# Nanobody design review: the bacteriocin immunity protein of Secundilactobacillus kimchicus

Target sequence: MEVTKEQLNQLVDKAVEEKLSAMVDKPKRPREWTKLSQEIENHLSHFGNPDAYQLKNSINTILRIKLHVRNVYQINSSNINEARKIVQGLLNTI

Starting nanobody sequence: QVQLQESGGGLVAAGGSLRLSCAASGNTSGLFEMGWYRQAPGKERELVASIRSYGYANYADSVKGRFTISRDNAKNTVYLAMASLKPEDTAVYYCAAVDEDYDDYDDYGYPNFEYWGQGTQVTVSS

The predicted pose of the binder on its target:
Amino acid sequence: MEVTKEQLNQLVDKAVEEKLSAMVDKPKRPREWTKLSQEIENHLSHFGNPDAYQLKNSINTILRIKLHVRNVYQINSSNINEARKIVQGLLNTI
Amino acid sequence: QVQLQESGGGLVAAGGSLRLSCAASGNTSGLFEMGWYRQAPGKERELVASIRSYGYANYADSVKGRFTISRDNAKNTVYLAMASLKPEDTAVYYCAAVDEDYDDYDDYGYPNFEYWGQGTQVTVSS
């Protein structure tokens, strides 16, 4: 199977855009994610350090992987319902 | 992007008190932890105190019982109330913060702080 020059250019352009996005500051925090993140942090408030840090990082990592986002600031109205289901499941086990 | 601005430093006699303030501006709603580090001449920068957005606080052993950290999330401001000051507390005090979506941490799972202020000098005379 051969990749056309146009297909290769599109892949390269996409990869460059993704790399550049990862190198800039995070976008403005979405309102929907702000509410969910506050709920997470409140649940974590009875954990001491470093457990709270490790739990927050783990929850964020699982969210990024399962929602196919690069950072949690990409959790917004389009995917917040799915994010809430994931978080509810995680918080029930900790 | 987050900018941190310290205030409240100065010269104080041993046994005295100071209150440091640090105002955060910019994209601040996701700041998970804010705190204070200090650096004396010829020494490494060390954590003084830090506080999570929901009130859990950490203190260096050398300041426990004398310093109190507090945070006003509505104003995006963290405070360090310093009492019973000693000449050994003389240092530049730096405000620091880290975003909730951090990806840089030490071997113990603590986040490495990513935002830093310019510092404010605290000098305690004997």

Every structure and every effect on binding described here is computed, not measured.

## Round 1: Y110E

The call for Y110E is that predicted binding is down. Tyr110, in the binder's CDR3, rests against target Asn49, Pro50 and Tyr53. With glutamate there, no reliable complex is modelled, plausibly because a carboxylate cannot replace a ring on this uncharged patch. Tyr110 stays.

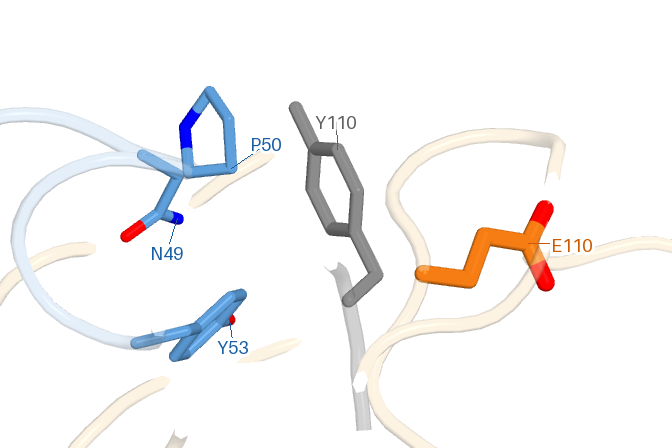
Y110E overlaid on the earlier pose, with the old side chain in gray, the new in orange, and target Asn49, Pro50 and Tyr53 in blue. The close-ups each come from a single predicted structure, whose polar contacts are dashed; some don't hold up in repeat predictions, and the text doesn't count them.

## Round 2: F32R

The edit is F32R, and the binder's predicted hold is looser. Phe32 in CDR1 lies against target Glu41, Tyr53 and Lys56. Arginine could in principle pair with that glutamate, but the variant has no dependable placement. The site probably prefers a ring to a flexible, charged chain, and the edit is dropped.

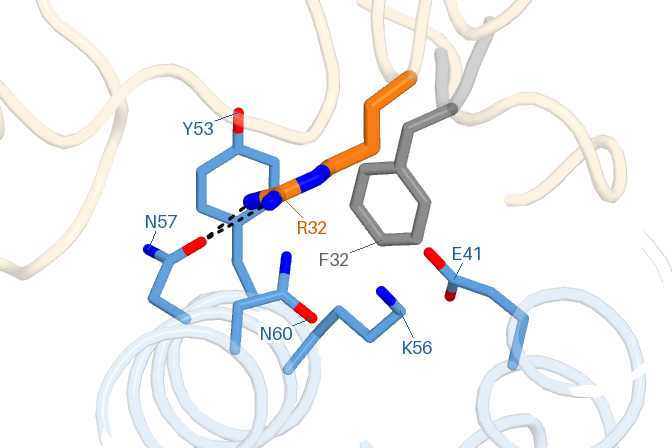
F32R with target Glu41, Tyr53, Lys56, Asn57 and Asn60.

## Round 3: Y102N

In predicted binding, Y102N improves on the best design so far. Tyr102 in CDR3 hydrogen-bonds to the backbone of target Tyr53 and leans on target Asn57, whereas asparagine only grazes the latter. However, binder Tyr105 now settles against target Tyr53, so the smaller residue may make room for a better-placed ring. Y102N is carried forward.

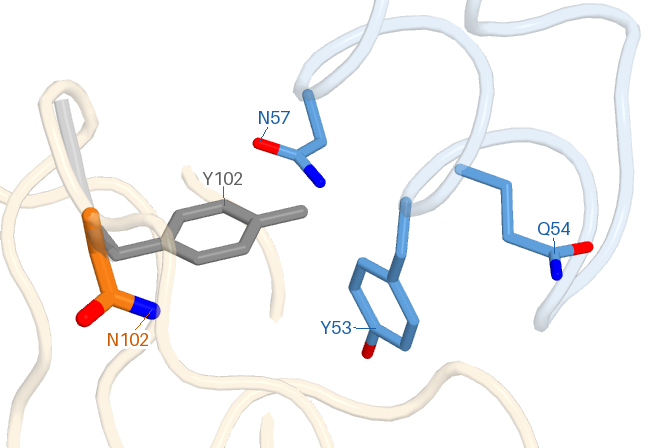
Y102N with target Tyr53, Gln54 and Asn57.

## Round 4: E100L

Variant E100L shows a loss in computed affinity. Glu100 in CDR3 forms salt bridges with target Arg29 and Lys56 and hydrogen bonds with target Trp33 and Ser37. Leucine can make none of these and lies against target Tyr53 instead.

The pose shifts: binder Leu31 meets target Ser37 and Gln38, and binder Asp99 pairs with target Arg29, but binder Phe32 leaves target Glu41 and Tyr53. The carboxylate seems to help position the whole nanobody, and the edit is dropped.

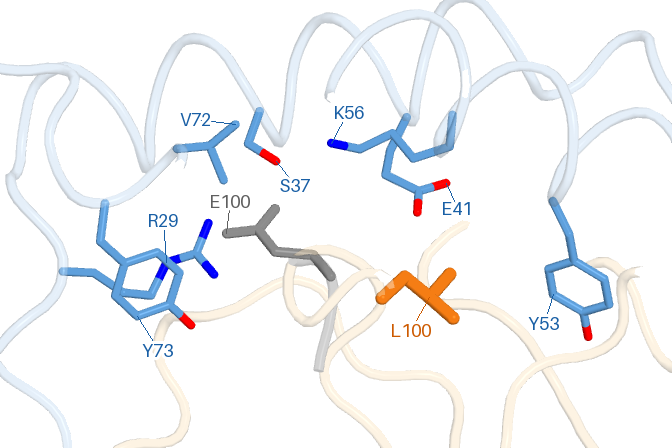
E100L with nearby target residues, including Arg29, Ser37, Tyr53 and Lys56.

## Round 5: R52M and E100L

The call for R52M with E100L is that predicted binding is sharply down. Arg52 in CDR2 hydrogen-bonds to the backbone of target Phe47 and rests on target Tyr53. Methionine cannot donate that bond, leucine again removes the binder's carboxylate at 100, and no credible complex emerges. The fall exceeds that of E100L alone, suggesting that R52M adds harm in this pairing. Neither edit is kept.

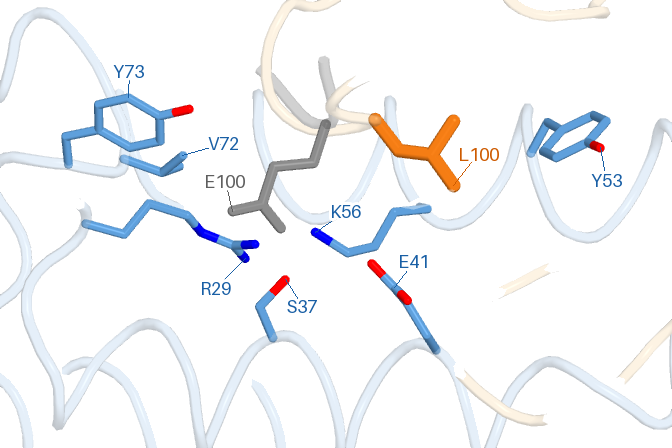
E100L in the double variant, with target residues including Arg29, Ser37 and Lys56.

## Round 6: R52E and N58E

The edits are R52E and N58E, and the modelled hold is far looser. In CDR2, Arg52 bonds to the backbone of target Phe47, and Asn58 to target Asn49 and Tyr53. The variant cannot be placed with confidence. Swapping hydrogen-bond donors for negative charges probably disrupts this network, though the blame cannot be divided. Both edits are discarded.

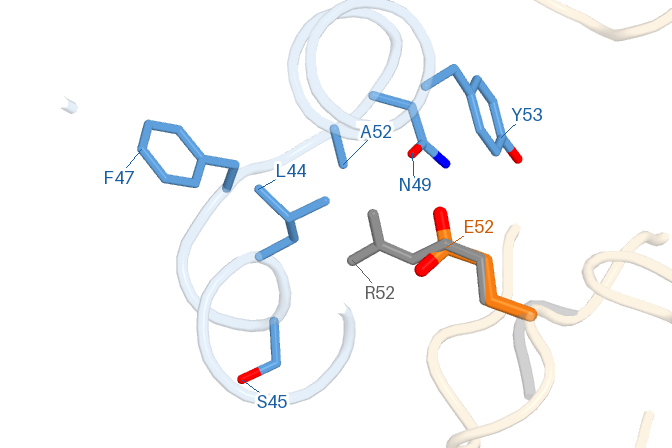
R52E overlaid on the earlier pose, with target residues including Leu44, Phe47, Asn49 and Tyr53.

## Round 7: G30S and Y108D

In predicted binding, G30S with Y108D is a large step backward. Gly30 in CDR1 skims target Arg29 and Tyr73, and serine sits more firmly against the latter. Tyr108 in CDR3 brushes target Pro50, while aspartate brushes target Pro50 and Gln54.

Elsewhere, binder Asp101 trades packing against target Lys26 for target Tyr73, binder Tyr56 leaves target Gly48, and binder Asn58 loses its bond to target Tyr53. These indirect losses may matter, but the local contacts do not explain so large a fall. Neither edit is tested alone or kept.

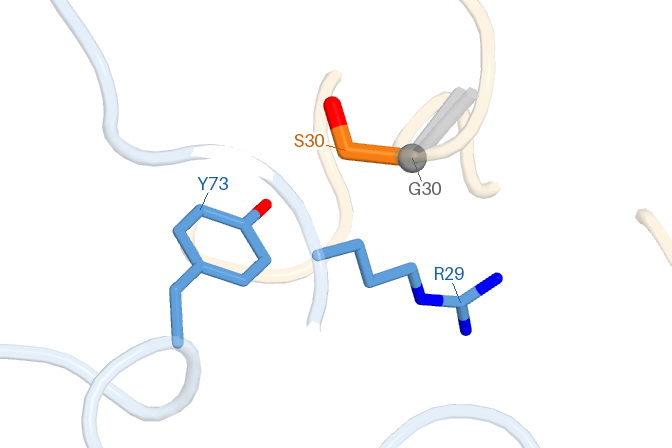
G30S with target Arg29 and Tyr73, the old binder overlaid on the new pose.

## Round 8: F32Y

Variant F32Y shows a gain in computed affinity. Tyrosine preserves the ring's contacts with target Glu41, Tyr53 and Lys56, and binder Ser29 gains packing against target Arg29. The hydroxyl may suit these polar surroundings, although no new hydrogen bond appears to account for the gain. F32Y joins Y102N.

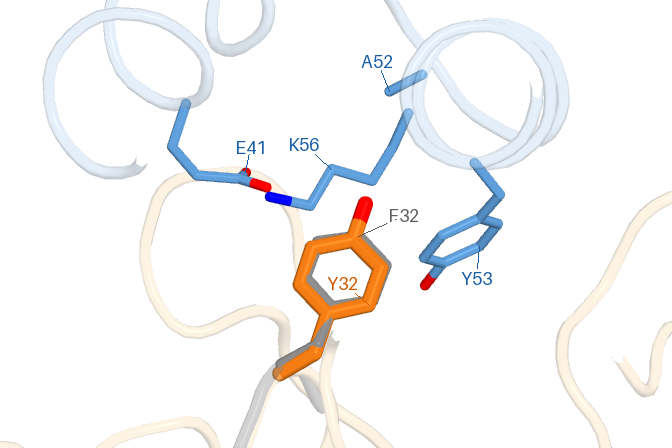
F32Y with target Glu41, Ala52, Tyr53 and Lys56.

## Round 9: S29D and E100D

The call for S29D with E100D is that predicted binding is strongly up. Ser29 in CDR1 meets target Arg29 through packing and a backbone hydrogen bond. Aspartate forms a salt bridge with that arginine instead, and its backbone bonds to target Gln38.

At binder position 100, the shorter acid keeps its links to target Arg29, Trp33, Ser37 and Asn60. It exchanges the salt bridge to target Lys56 for a backbone hydrogen bond and bonds to target Tyr73, though it approaches the like charge of target Glu41.

CDR2 also engages more closely: binder Arg52, Ser53 and Tyr54 gain contacts with target Ala52, Glu41 and Asn42, respectively. These gains apparently outweigh the lost links from binder Asp99 to target Tyr73 and from binder Asp101 to target Arg64 and Val72. Both edits are carried forward, with the credit going to the pair.

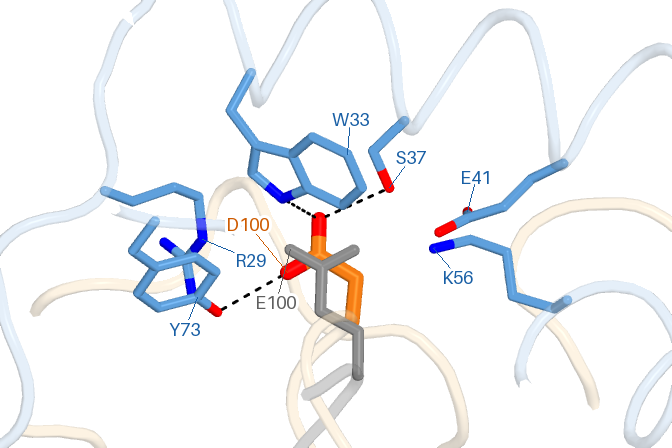
E100D with target Arg29, Trp33, Ser37, Glu41, Lys56 and Tyr73.

## Round 10: Y32H

The edit is Y32H, and the expected hold is much looser. Binder Tyr32 fits against target Glu41, Tyr53 and Lys56, whereas histidine yields no trustworthy pose. Taken with the phenylalanine and arginine results, this suggests that the site needs the broad, nonpolar face of a six-membered ring. Tyr32 stays.

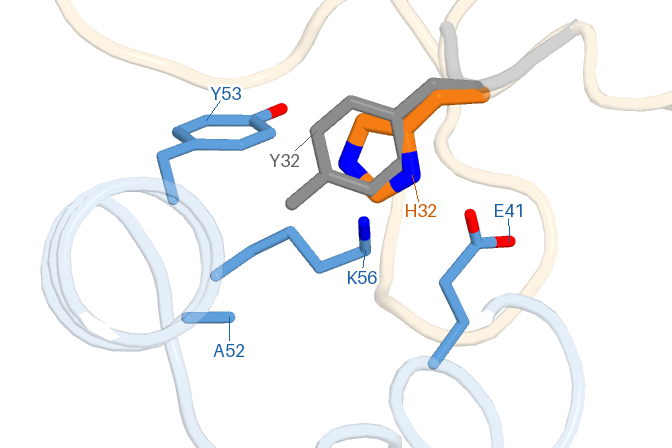
Y32H overlaid on the earlier pose, with target Glu41, Ala52, Tyr53 and Lys56.

## Round 11: D100E

In predicted binding, D100E is a step backward from the best design so far. Glutamate recovers the salt bridge to target Lys56, and binder Asp99 again bonds to target Tyr73. However, binder Arg52 loses target Ala52 and the backbone of target Leu44, while binder Ser53 loses its bond to target Glu41.

This reversal isolates position 100: with binder Asp29 present, the shorter acid is favored, perhaps because it lets CDR2 seat more closely. Asp100 stays.

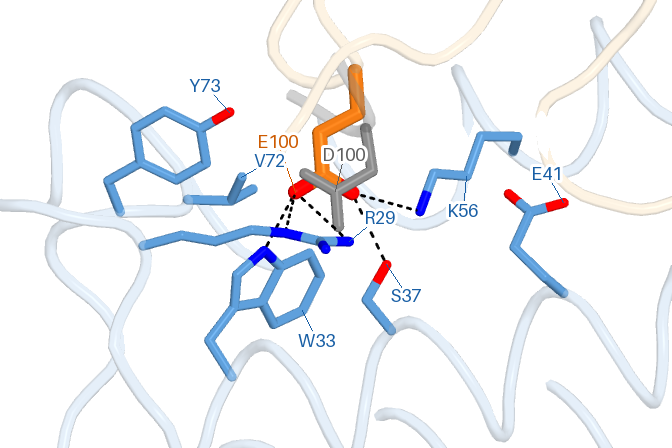
D100E with target residues including Arg29, Trp33, Glu41 and Lys56.

## Round 12: N58H

Variant N58H shows a large loss in computed affinity. Binder Asn58 hydrogen-bonds to target Asn49 and Tyr53, while histidine makes only glancing contact with the former. Binder Asp29 also loses its salt bridge to target Arg29, and CDR2 loses contacts at target Leu44 and Phe47. The ring probably cannot reproduce the amide's bonding geometry. Asn58 stays.

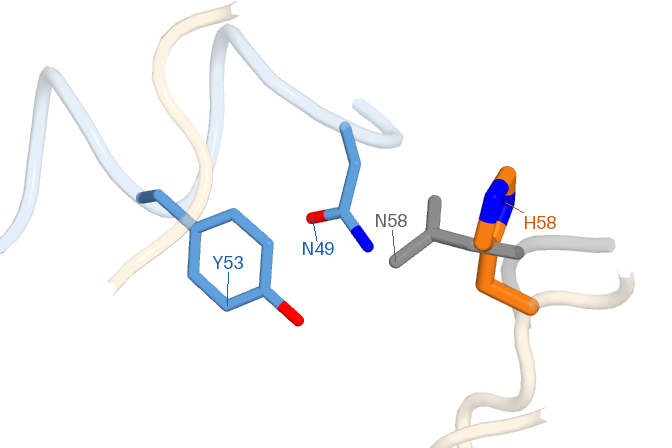
N58H with target Asn49 and Tyr53.

## Round 13: G109E

The call for G109E is that predicted binding is steeply down. Gly109 in CDR3 lies in light contact with target Pro50, Tyr53 and Gln54, and the glutamate variant finds no convincing pose. There may be no room for a side chain, or the loop may need glycine's backbone freedom. The edit is dropped.

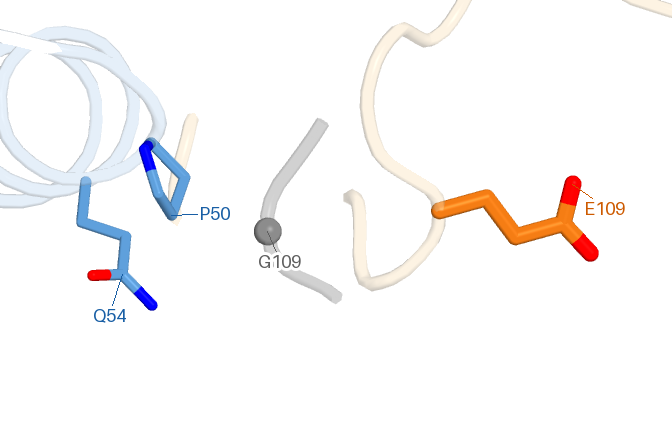
G109E overlaid on the earlier pose, with target Pro50 and Gln54.

## Round 14: D29F

The edit is D29F, and the predicted hold is far looser. Binder Asp29 pairs with target Arg29 and bonds through its backbone to target Gln38. With phenylalanine, the binder's placement becomes uncertain. Since uncharged serine supports a complex in earlier designs, bulk probably matters alongside the lost charge. Asp29 stays.

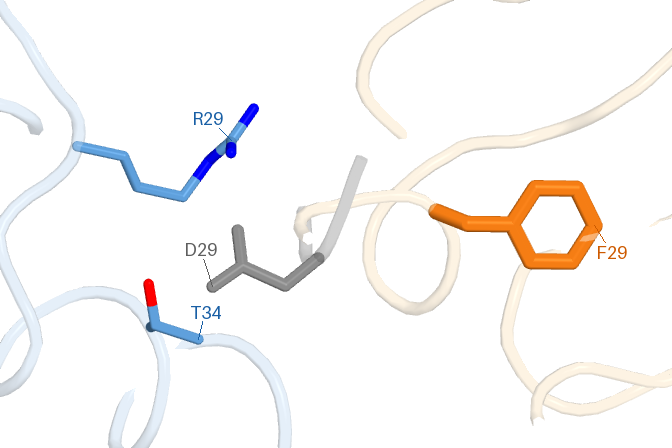
D29F overlaid on the earlier pose, with target Arg29 and Thr34.

## Round 15: G55S

In modelled binding, G55S is a step backward. Gly55 in CDR2 just reaches target Ser45, while serine makes no consistent contact, and binder Ser53 loses its bond to target Glu41. The added side chain may alter the turn that positions its neighbors. Gly55 stays.

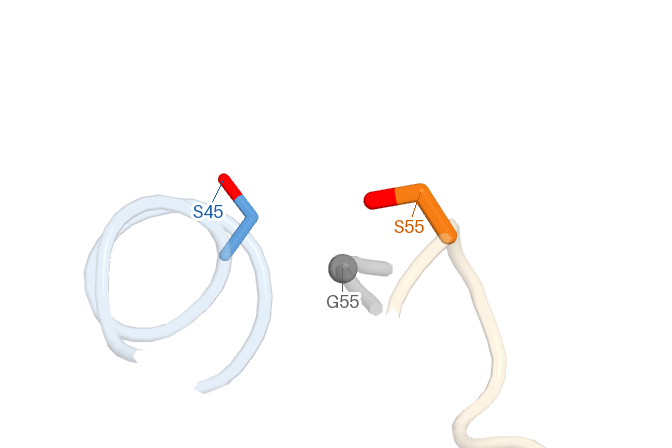
G55S with target Ser45.

## Round 16: Y105T

Variant Y105T shows a large loss in predicted affinity. Tyr105 in CDR3 lies against target Tyr53 and Asn57, whereas threonine scarcely reaches the latter. The salt bridge from binder Asp29 to target Arg29 also disappears, suggesting that this ring steadies the wider interface. The edit is dropped.

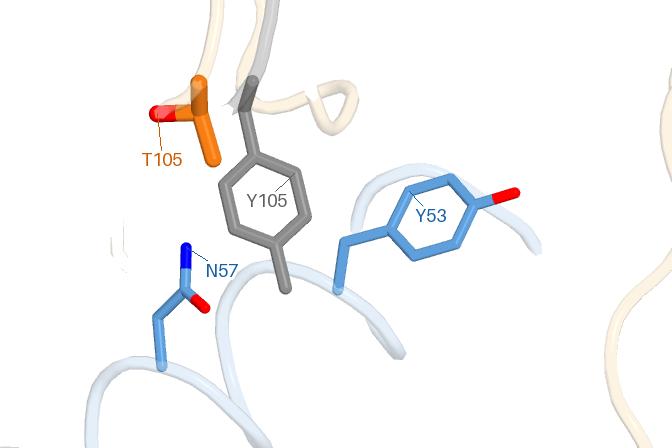
Y105T with target Tyr53 and Asn57.

## The best design and what this target wants

The best design comes from round 9 and carries S29D, F32Y, E100D and Y102N. Its predicted binding is far better than that of the starting design, and its interface is modelled with confidence.

Final sequence: QVQLQESGGGLVAAGGSLRLSCAASGNTDGLYEMGWYRQAPGKERELVASIRSYGYANYADSVKGRFTISRDNAKNTVYLAMASLKPEDTAVYYCAAVDDDNDDYDDYGYPNFEYWGQGTQVTVSS

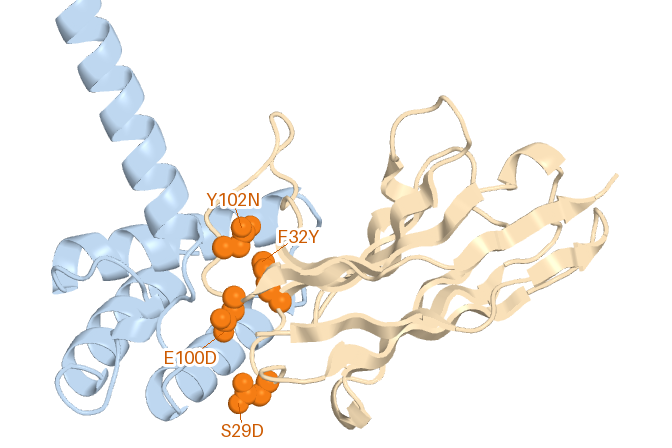
The final complex, with the target in pale blue, the binder in pale orange and the side chains that differ from the start as orange spheres.

The predictions favor short acids facing target Arg29. Binder Asp29 and Asp100 both pair with it, and the latter also bonds to target Trp33, Ser37 and Tyr73. Binder Asp99, Asp101 and Glu114 form salt bridges with target Lys26, although no edit tests them.

Around target Tyr53, the predictions favor large aromatic side chains, with tyrosine at binder positions 32, 105 and 110 and the smaller asparagine at 102. They also favor the hydrogen bonds of binder Asn58 and, on evidence from paired edits only, binder Arg52.

On the binder, the predictions argue against hydrophobic replacements for the acids at 29 and 100, charged or smaller replacements for the packing rings, and histidine at 58. Gly55 and Gly109 are also best kept, since even positions with little target contact can be costly to change.